# An antibody Fv against a bacterial S4 domain

The target is an RNA-binding S4 domain-containing protein from a Candidatus Aminicenantes bacterium: MITSHIPLIDFLVNQNIFPSRAEAKRTIRQGGIYLDGERIKDIAFIIDFKEKSEFILKIGKKKFYKILKHK

The starting binder is an antibody Fv: VH: QVQLVQSGAEVKKPGSSVKVSCKASGGSLSNSIIGWVRQAPGQGLEWVGSVNVVIGIPNYARKFQGRVTITADKSSNIAYMELTSLRFEDTAVYYCARKKITKNGDFLTINLNDRFVWGQGTTVTVSS VL: QSALTQPPSASGSPGQSVTISCTGTYNIVKNGFVVSWYQQHAGKVPKLMIFENDNRLSGVPDRFSGSKSGNTASLTVSGLQAEDEADYYCSSWDIGANGLVFGGGTKLTVL

## The site

The site centres on a target strand running from K63 to L68. CDR-H3 lies along it, pairing backbone to backbone with F64, K66 and L68, while VH L112 rests against F11, F49 and I67. CDR-H2 meets the loop from N16 to P19, and VL reaches I6 and the helix around D10 and N14.

We number each chain sequentially, without an antibody scheme. Binder residues carry VH or VL, and unprefixed residues belong to the target. Every structure and binding outcome here is a prediction from a model, with nothing measured. Each mutant is built on the best design so far and compared with it.

## The rim and CDR-H3

We begin by evaluating D to N at position 54 of VL, and the mutant is predicted to bind about as tightly as the starting design. The aspartate, in CDR-L2, only grazes I2, and the asparagine has no lasting contact. The charge seems to matter little this far out, and the edit is not kept.

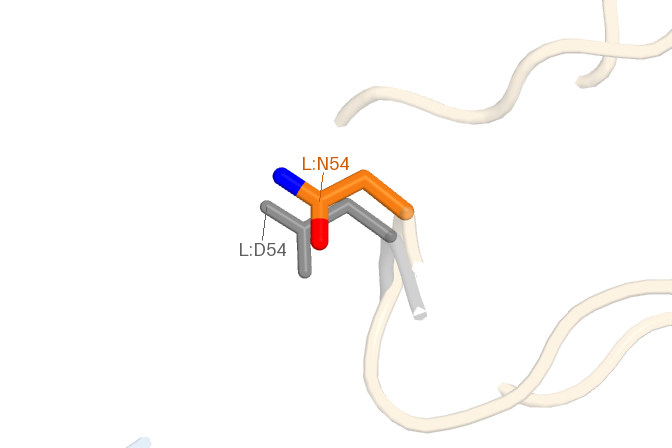
VL D to N at position 54, with the old binder laid onto the new pose and no target residue close enough to draw; close-ups show old side chains gray, new ones orange and target residues blue. Here and below, any dashes link polar atoms that lie close in one sampled model; the description keeps to bonds found in a majority of the models.

For N to D at position 113 of VH together with N to S at position 55 of VL, the predicted binding call is a large loss. VH N113 lies against H70 and hydrogen-bonds to its backbone, while VL N55 just brushes K69. The mutant cannot be placed reliably on the target. Aspartate lacks the amide's hydrogen-bond donor, which could matter, but we cannot separate the edits.

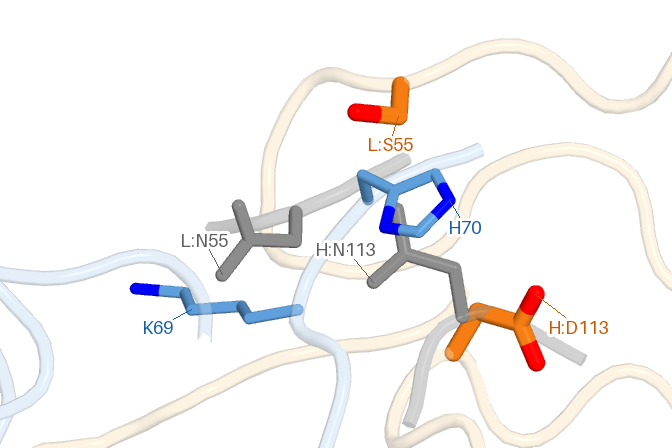
VH N to D at position 113 and VL N to S at position 55, with K69 and H70.

The mutant with F to M at position 107 of VH performs far better in the model than the best design so far. The phenylalanine, in CDR-H3, touches I56 and F64. Methionine keeps these and adds Y65 and K66, although VH N113 stops resting on H70. A flexible hydrophobic chain probably follows the strand's surface better than a rigid ring. We carry this edit forward.

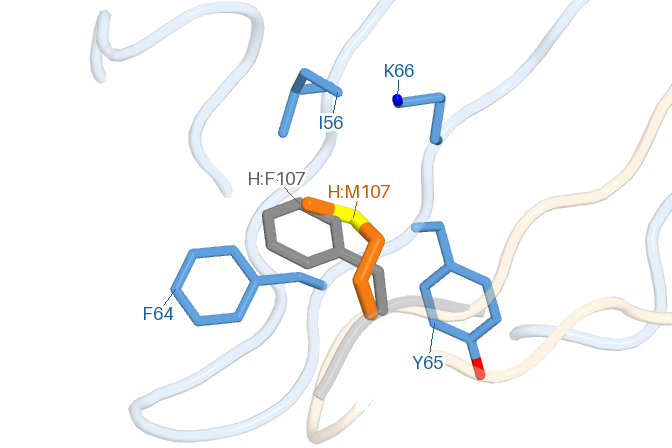
VH F to M at position 107, with I56, F64, Y65 and K66.

Now change N to L at position 52 and N to F at position 111, both in VH. The predicted hold on the target is tighter. In CDR-H2, leucine lies against N16 as the asparagine does. In CDR-H3, phenylalanine keeps L68 and reaches K71, plausibly covering more nonpolar surface. Nearby, VH I110 gains I17 and VH L112 gains I2 and L68, while VH I55 loses I17 and VH M107 loses Y65. The credit belongs to the pair, and both are kept.

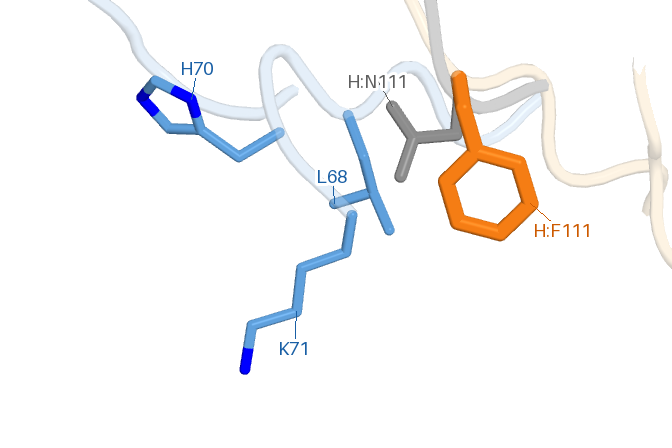
VH N to F at position 111, with L68, H70 and K71.

## CDR-L1 and the far end of CDR-H3

Here we evaluate F to W at position 116 of VH with N to G at position 31 of VL, and the result is a looser predicted binder than the best design so far. Neither aromatic residue holds a steady contact in this comparison. VL N31, however, lies against T3 and forms backbone hydrogen bonds with T3, S4 and H5, whereas glycine only skims H5 and I6. A more flexible CDR-L1 may be the problem, though the edits come together.

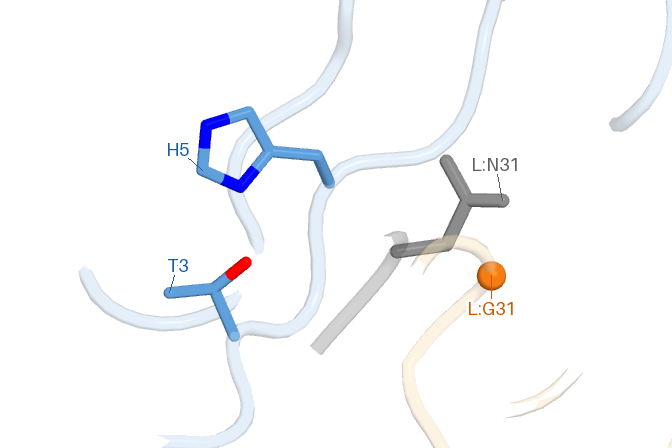
VL N to G at position 31, with T3 and H5.

The computed call for F to W at position 111 of VH, paired with G to L at position 32 of VL, is a loss. Tryptophan keeps L68 but trades K71 for H70, and VH I110 and VH L112 give up their recently gained contacts. The backbone of VL G32 hydrogen-bonds to S4, while leucine merely brushes T3. Extra bulk at either position could be disturbing the fit.

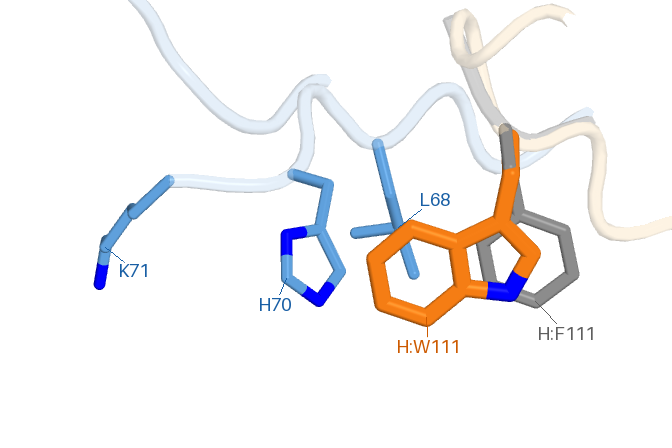
VH F to W at position 111, with L68, H70 and K71.

## CDR-H3 beside F64 and Y65

With M to F at position 107 of VH, the design is predicted to perform far worse than the best design so far. The restored ring still meets I56 and F64 but loses K66. We have now seen this exchange alone in both directions, which supports the idea that methionine's reach along the strand matters.

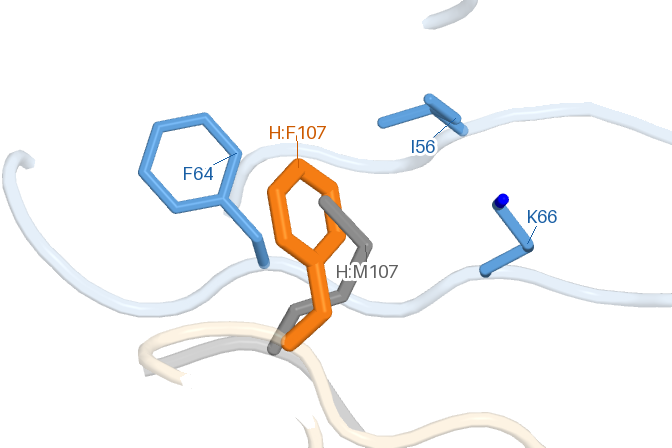
VH M to F at position 107, with I56, F64 and K66.

Change L to E at position 108 of VH, and the modelled hold becomes far looser. The leucine rests on Y65 while its backbone pairs with F64 and K66. With glutamate, no dependable pose emerges. Despite the nearby lysines, a charge probably suits this spot against an aromatic ring poorly.

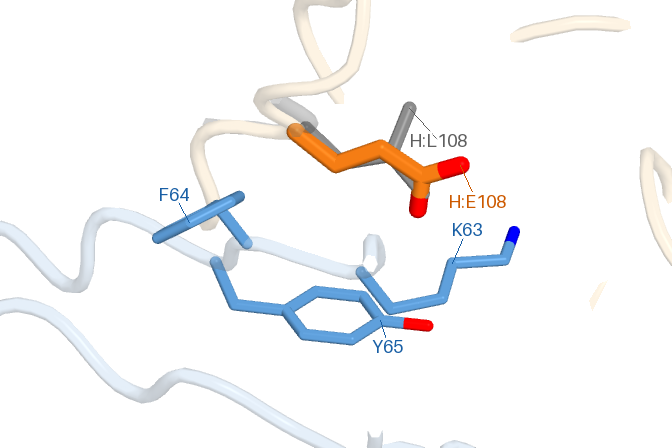
VH L to E at position 108, with K63, F64 and Y65.

Next under evaluation is L to I at position 108 of VH, which gives a tighter predicted binder than the best design so far. Isoleucine makes the same contacts as leucine. Around it, VH M107 regains Y65 and the backbone of VL K30 gains a hydrogen bond to H5. Beta-branched residues favor an extended backbone, so isoleucine may steady the strand pairing. This edit is carried forward.

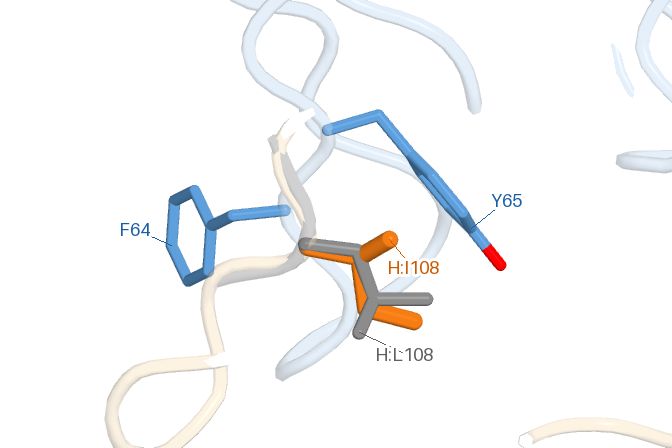
VH L to I at position 108, with F64 and Y65.

For D to L at position 106 of VH, the predicted call is a loss. The aspartate lies against K62 and pairs its backbone with F64. Leucine touches F64 but gives up that pairing and K62, and CDR-H3 contacts with M1 also disappear. Hydrophobic bulk seems a poor substitute for an acidic residue beside a lysine.

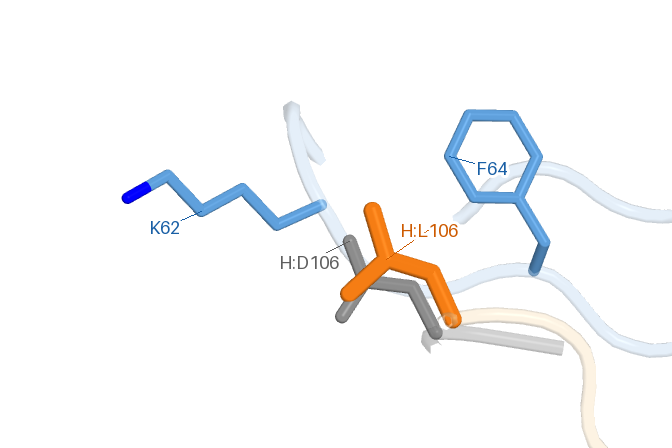
VH D to L at position 106, with K62 and F64.

## The target's N-terminus and central strand

The mutant with N to R at position 31 of VL performs worse in the model than the best design so far. The hydrogen bonds to T3, S4 and H5 vanish, and arginine only grazes T3, H5, I6 and P7. VL K30 also loses H5, and VL W93 loses M1 and I2. With this position edited alone, we can infer that asparagine helps seat the target's N-terminus in a way that neither arginine nor, apparently, glycine reproduces.

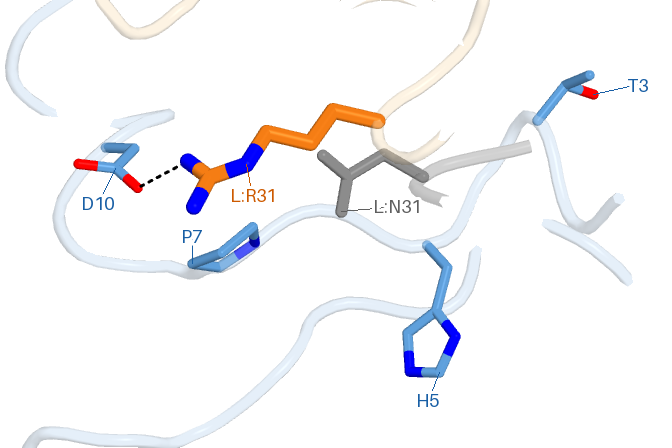
VL N to R at position 31, with T3, H5, P7 and D10.

Now change W to Y at position 93 of VL. The predicted hold is neither tighter nor looser. Either ring in CDR-L3 contacts M1, I2, T3 and N14, so the smaller one seems sufficient. A new hydrogen bond from VL N98 to R21 brings no clear benefit, and the tryptophan stays.

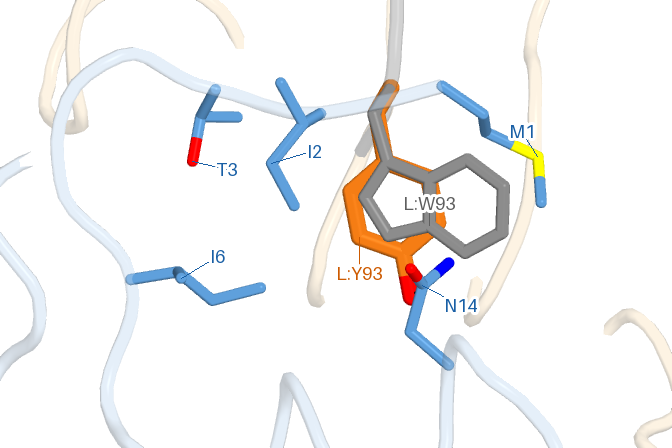
VL W to Y at position 93, with M1, I2, T3, I6 and N14.

When we evaluate I to M at position 108 of VH, we get a looser predicted binder than the best design so far. Methionine retains Y65 and the backbone pairing, so the local contacts do not explain the result. Further away, VH L112 loses side-chain contact with L68, and CDR-L1 loses hydrogen bonds to S4 and H5. The outcome fits the idea that beta-branching steadies this position.

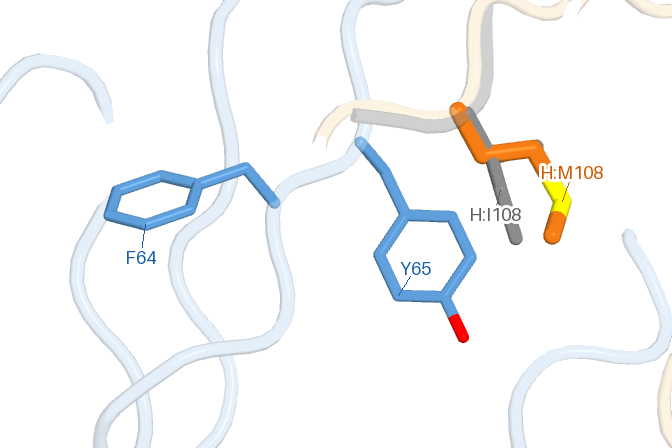
VH I to M at position 108, with F64 and Y65.

The computed call for L to Y at position 112 of VH with N to G at position 31 of VL is a loss. The leucine nestles among I2, F11, Q15, F49, I67, L68 and K69, and tyrosine keeps all but I2 and Q15. Glycine again forfeits the hydrogen bonds to the N-terminus, and new ones from VH to V13 and Q15 do not compensate. Since editing VL position 31 can hurt by itself, the tyrosine's share is unclear.

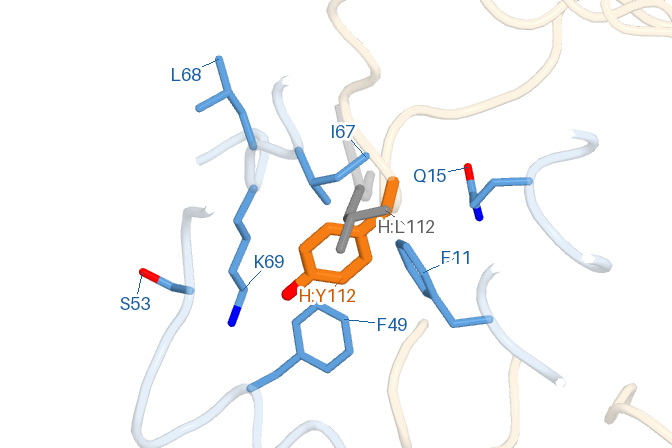
VH L to Y at position 112, with F11, Q15, F49, S53, I67, L68 and K69.

Combining I to L at position 108 of VH with N to S at position 98 of VL gives a mutant predicted to perform worse than the best design so far. Leucine preserves the local strand contacts, while serine loses the asparagine's faint touch on V13 and N14. VL I95 gains a hydrogen bond to N14, but CDR-H3 lets go of M1 and VL K30 of H5. This agrees with the earlier preference for isoleucine, though serine may contribute.

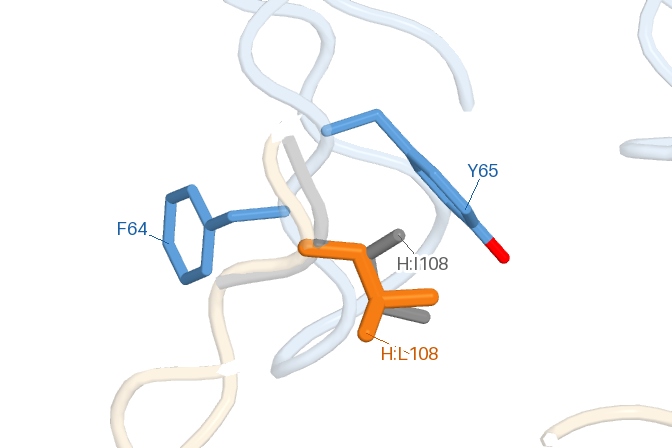
VH I to L at position 108, with F64 and Y65.

## CDR-H2 and CDR-L2

Change I to T at position 57 of VH, and the modelled hold is looser. Both residues touch N16, F18 and P19 and hydrogen-bond to N16 through their backbone, so the local contacts leave the difference unexplained. The smaller, more polar threonine may cover F18 and P19 less well. At a distance, VL N31 loses a hydrogen bond to S4 and VL W93 loses I2.

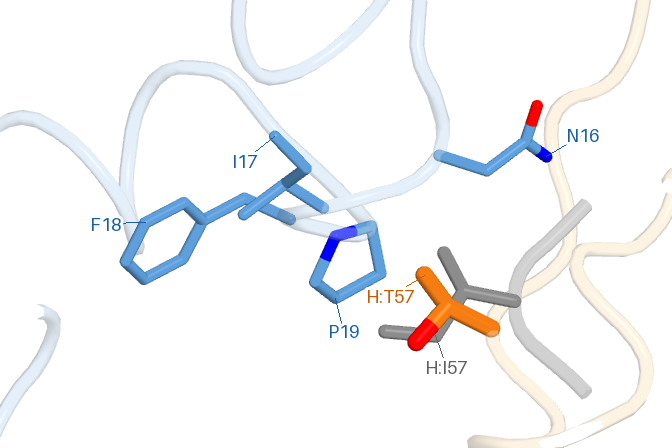
VH I to T at position 57, with N16, I17, F18 and P19.

We evaluate E to R at position 52 of VL, and the mutant is a far looser predicted binder than the best design so far. Both side chains lie against K69, but the edit turns opposite charges into like charges, making repulsion a likely cause. CDR-H3 also loses M1, and VL K30 loses H5.

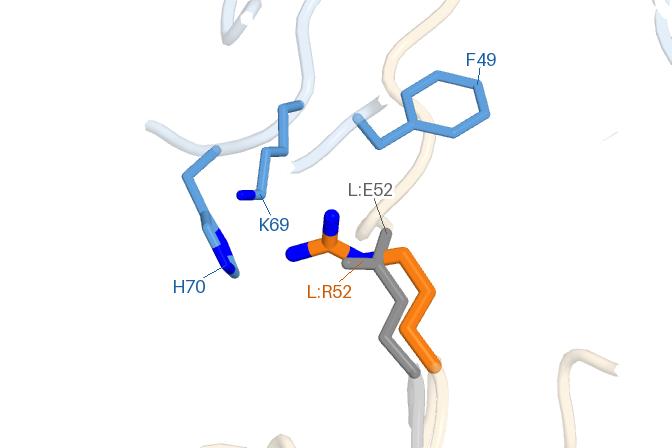
VL E to R at position 52, with the old binder laid onto the new pose and F49, K69 and H70 drawn.

For I to H at position 55 of VH with E to T at position 52 of VL, the predicted call is a large loss. The isoleucine only skims N16, I17 and Y65, while histidine meets K63 and hydrogen-bonds to Y65. Threonine leaves K69 and just grazes T3. The whole pose shifts, with CDR-H3 gaining contacts at K69 and H70 but losing some at M1, I17 and L68. Removing the acid beside K69 may again be costly, though the histidine could also drive the shift.

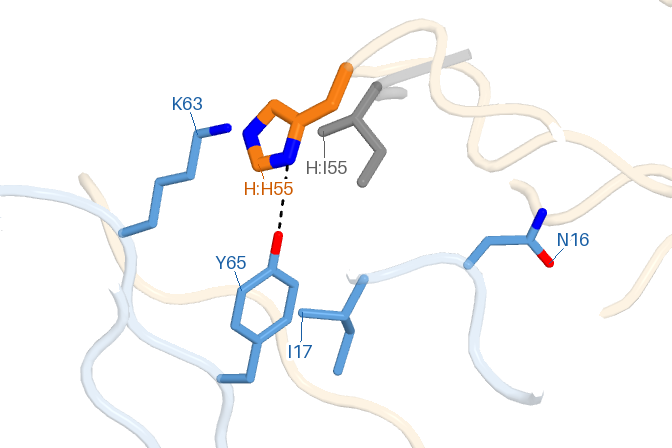
VH I to H at position 55, with N16, I17, K63 and Y65.

## What this target wants

The best design overall carries N to L at position 52, F to M at position 107, L to I at position 108 and N to F at position 111, all in VH. It is predicted to bind far better than the start, with a confidently modelled interface.

Its sequence is: VH: QVQLVQSGAEVKKPGSSVKVSCKASGGSLSNSIIGWVRQAPGQGLEWVGSVLVVIGIPNYARKFQGRVTITADKSSNIAYMELTSLRFEDTAVYYCARKKITKNGDMITIFLNDRFVWGQGTTVTVSS VL: QSALTQPPSASGSPGQSVTISCTGTYNIVKNGFVVSWYQQHAGKVPKLMIFENDNRLSGVPDRFSGSKSGNTASLTVSGLQAEDEADYYCSSWDIGANGLVFGGGTKLTVL

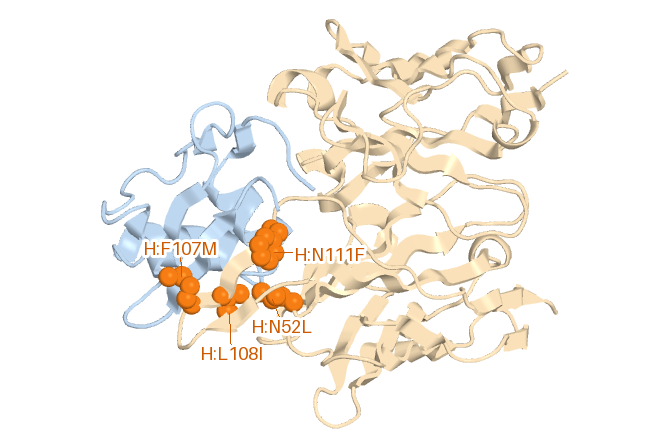
The whole final complex, with the target pale blue, the binder pale orange and side chains that differ from the start as orange spheres.

The predictions favor a CDR-H3 that pairs with the target strand at F64, K66 and L68 and covers it with well-fitted hydrophobic side chains. That means flexible methionine at VH 107 and beta-branched isoleucine at VH 108. Leucine at VH 52 and phenylalanine at VH 111 are favored as a pair. VH L112 sits against F11, F49 and I67, though it is never edited alone.

Around that core, the predictions favor acidic residues facing lysines, with VH D106 at K62 and VL E52 at K69. They also favor VL N31 along the N-terminus and hydrophobic VH I57 over F18 and P19. VL 93 accepts tryptophan or tyrosine, and VL 54 aspartate or asparagine.

The modelled results argue against phenylalanine at VH 107, glutamate or methionine at VH 108, leucine at VH 106, arginine or probably glycine at VL 31, and a positive charge facing K69.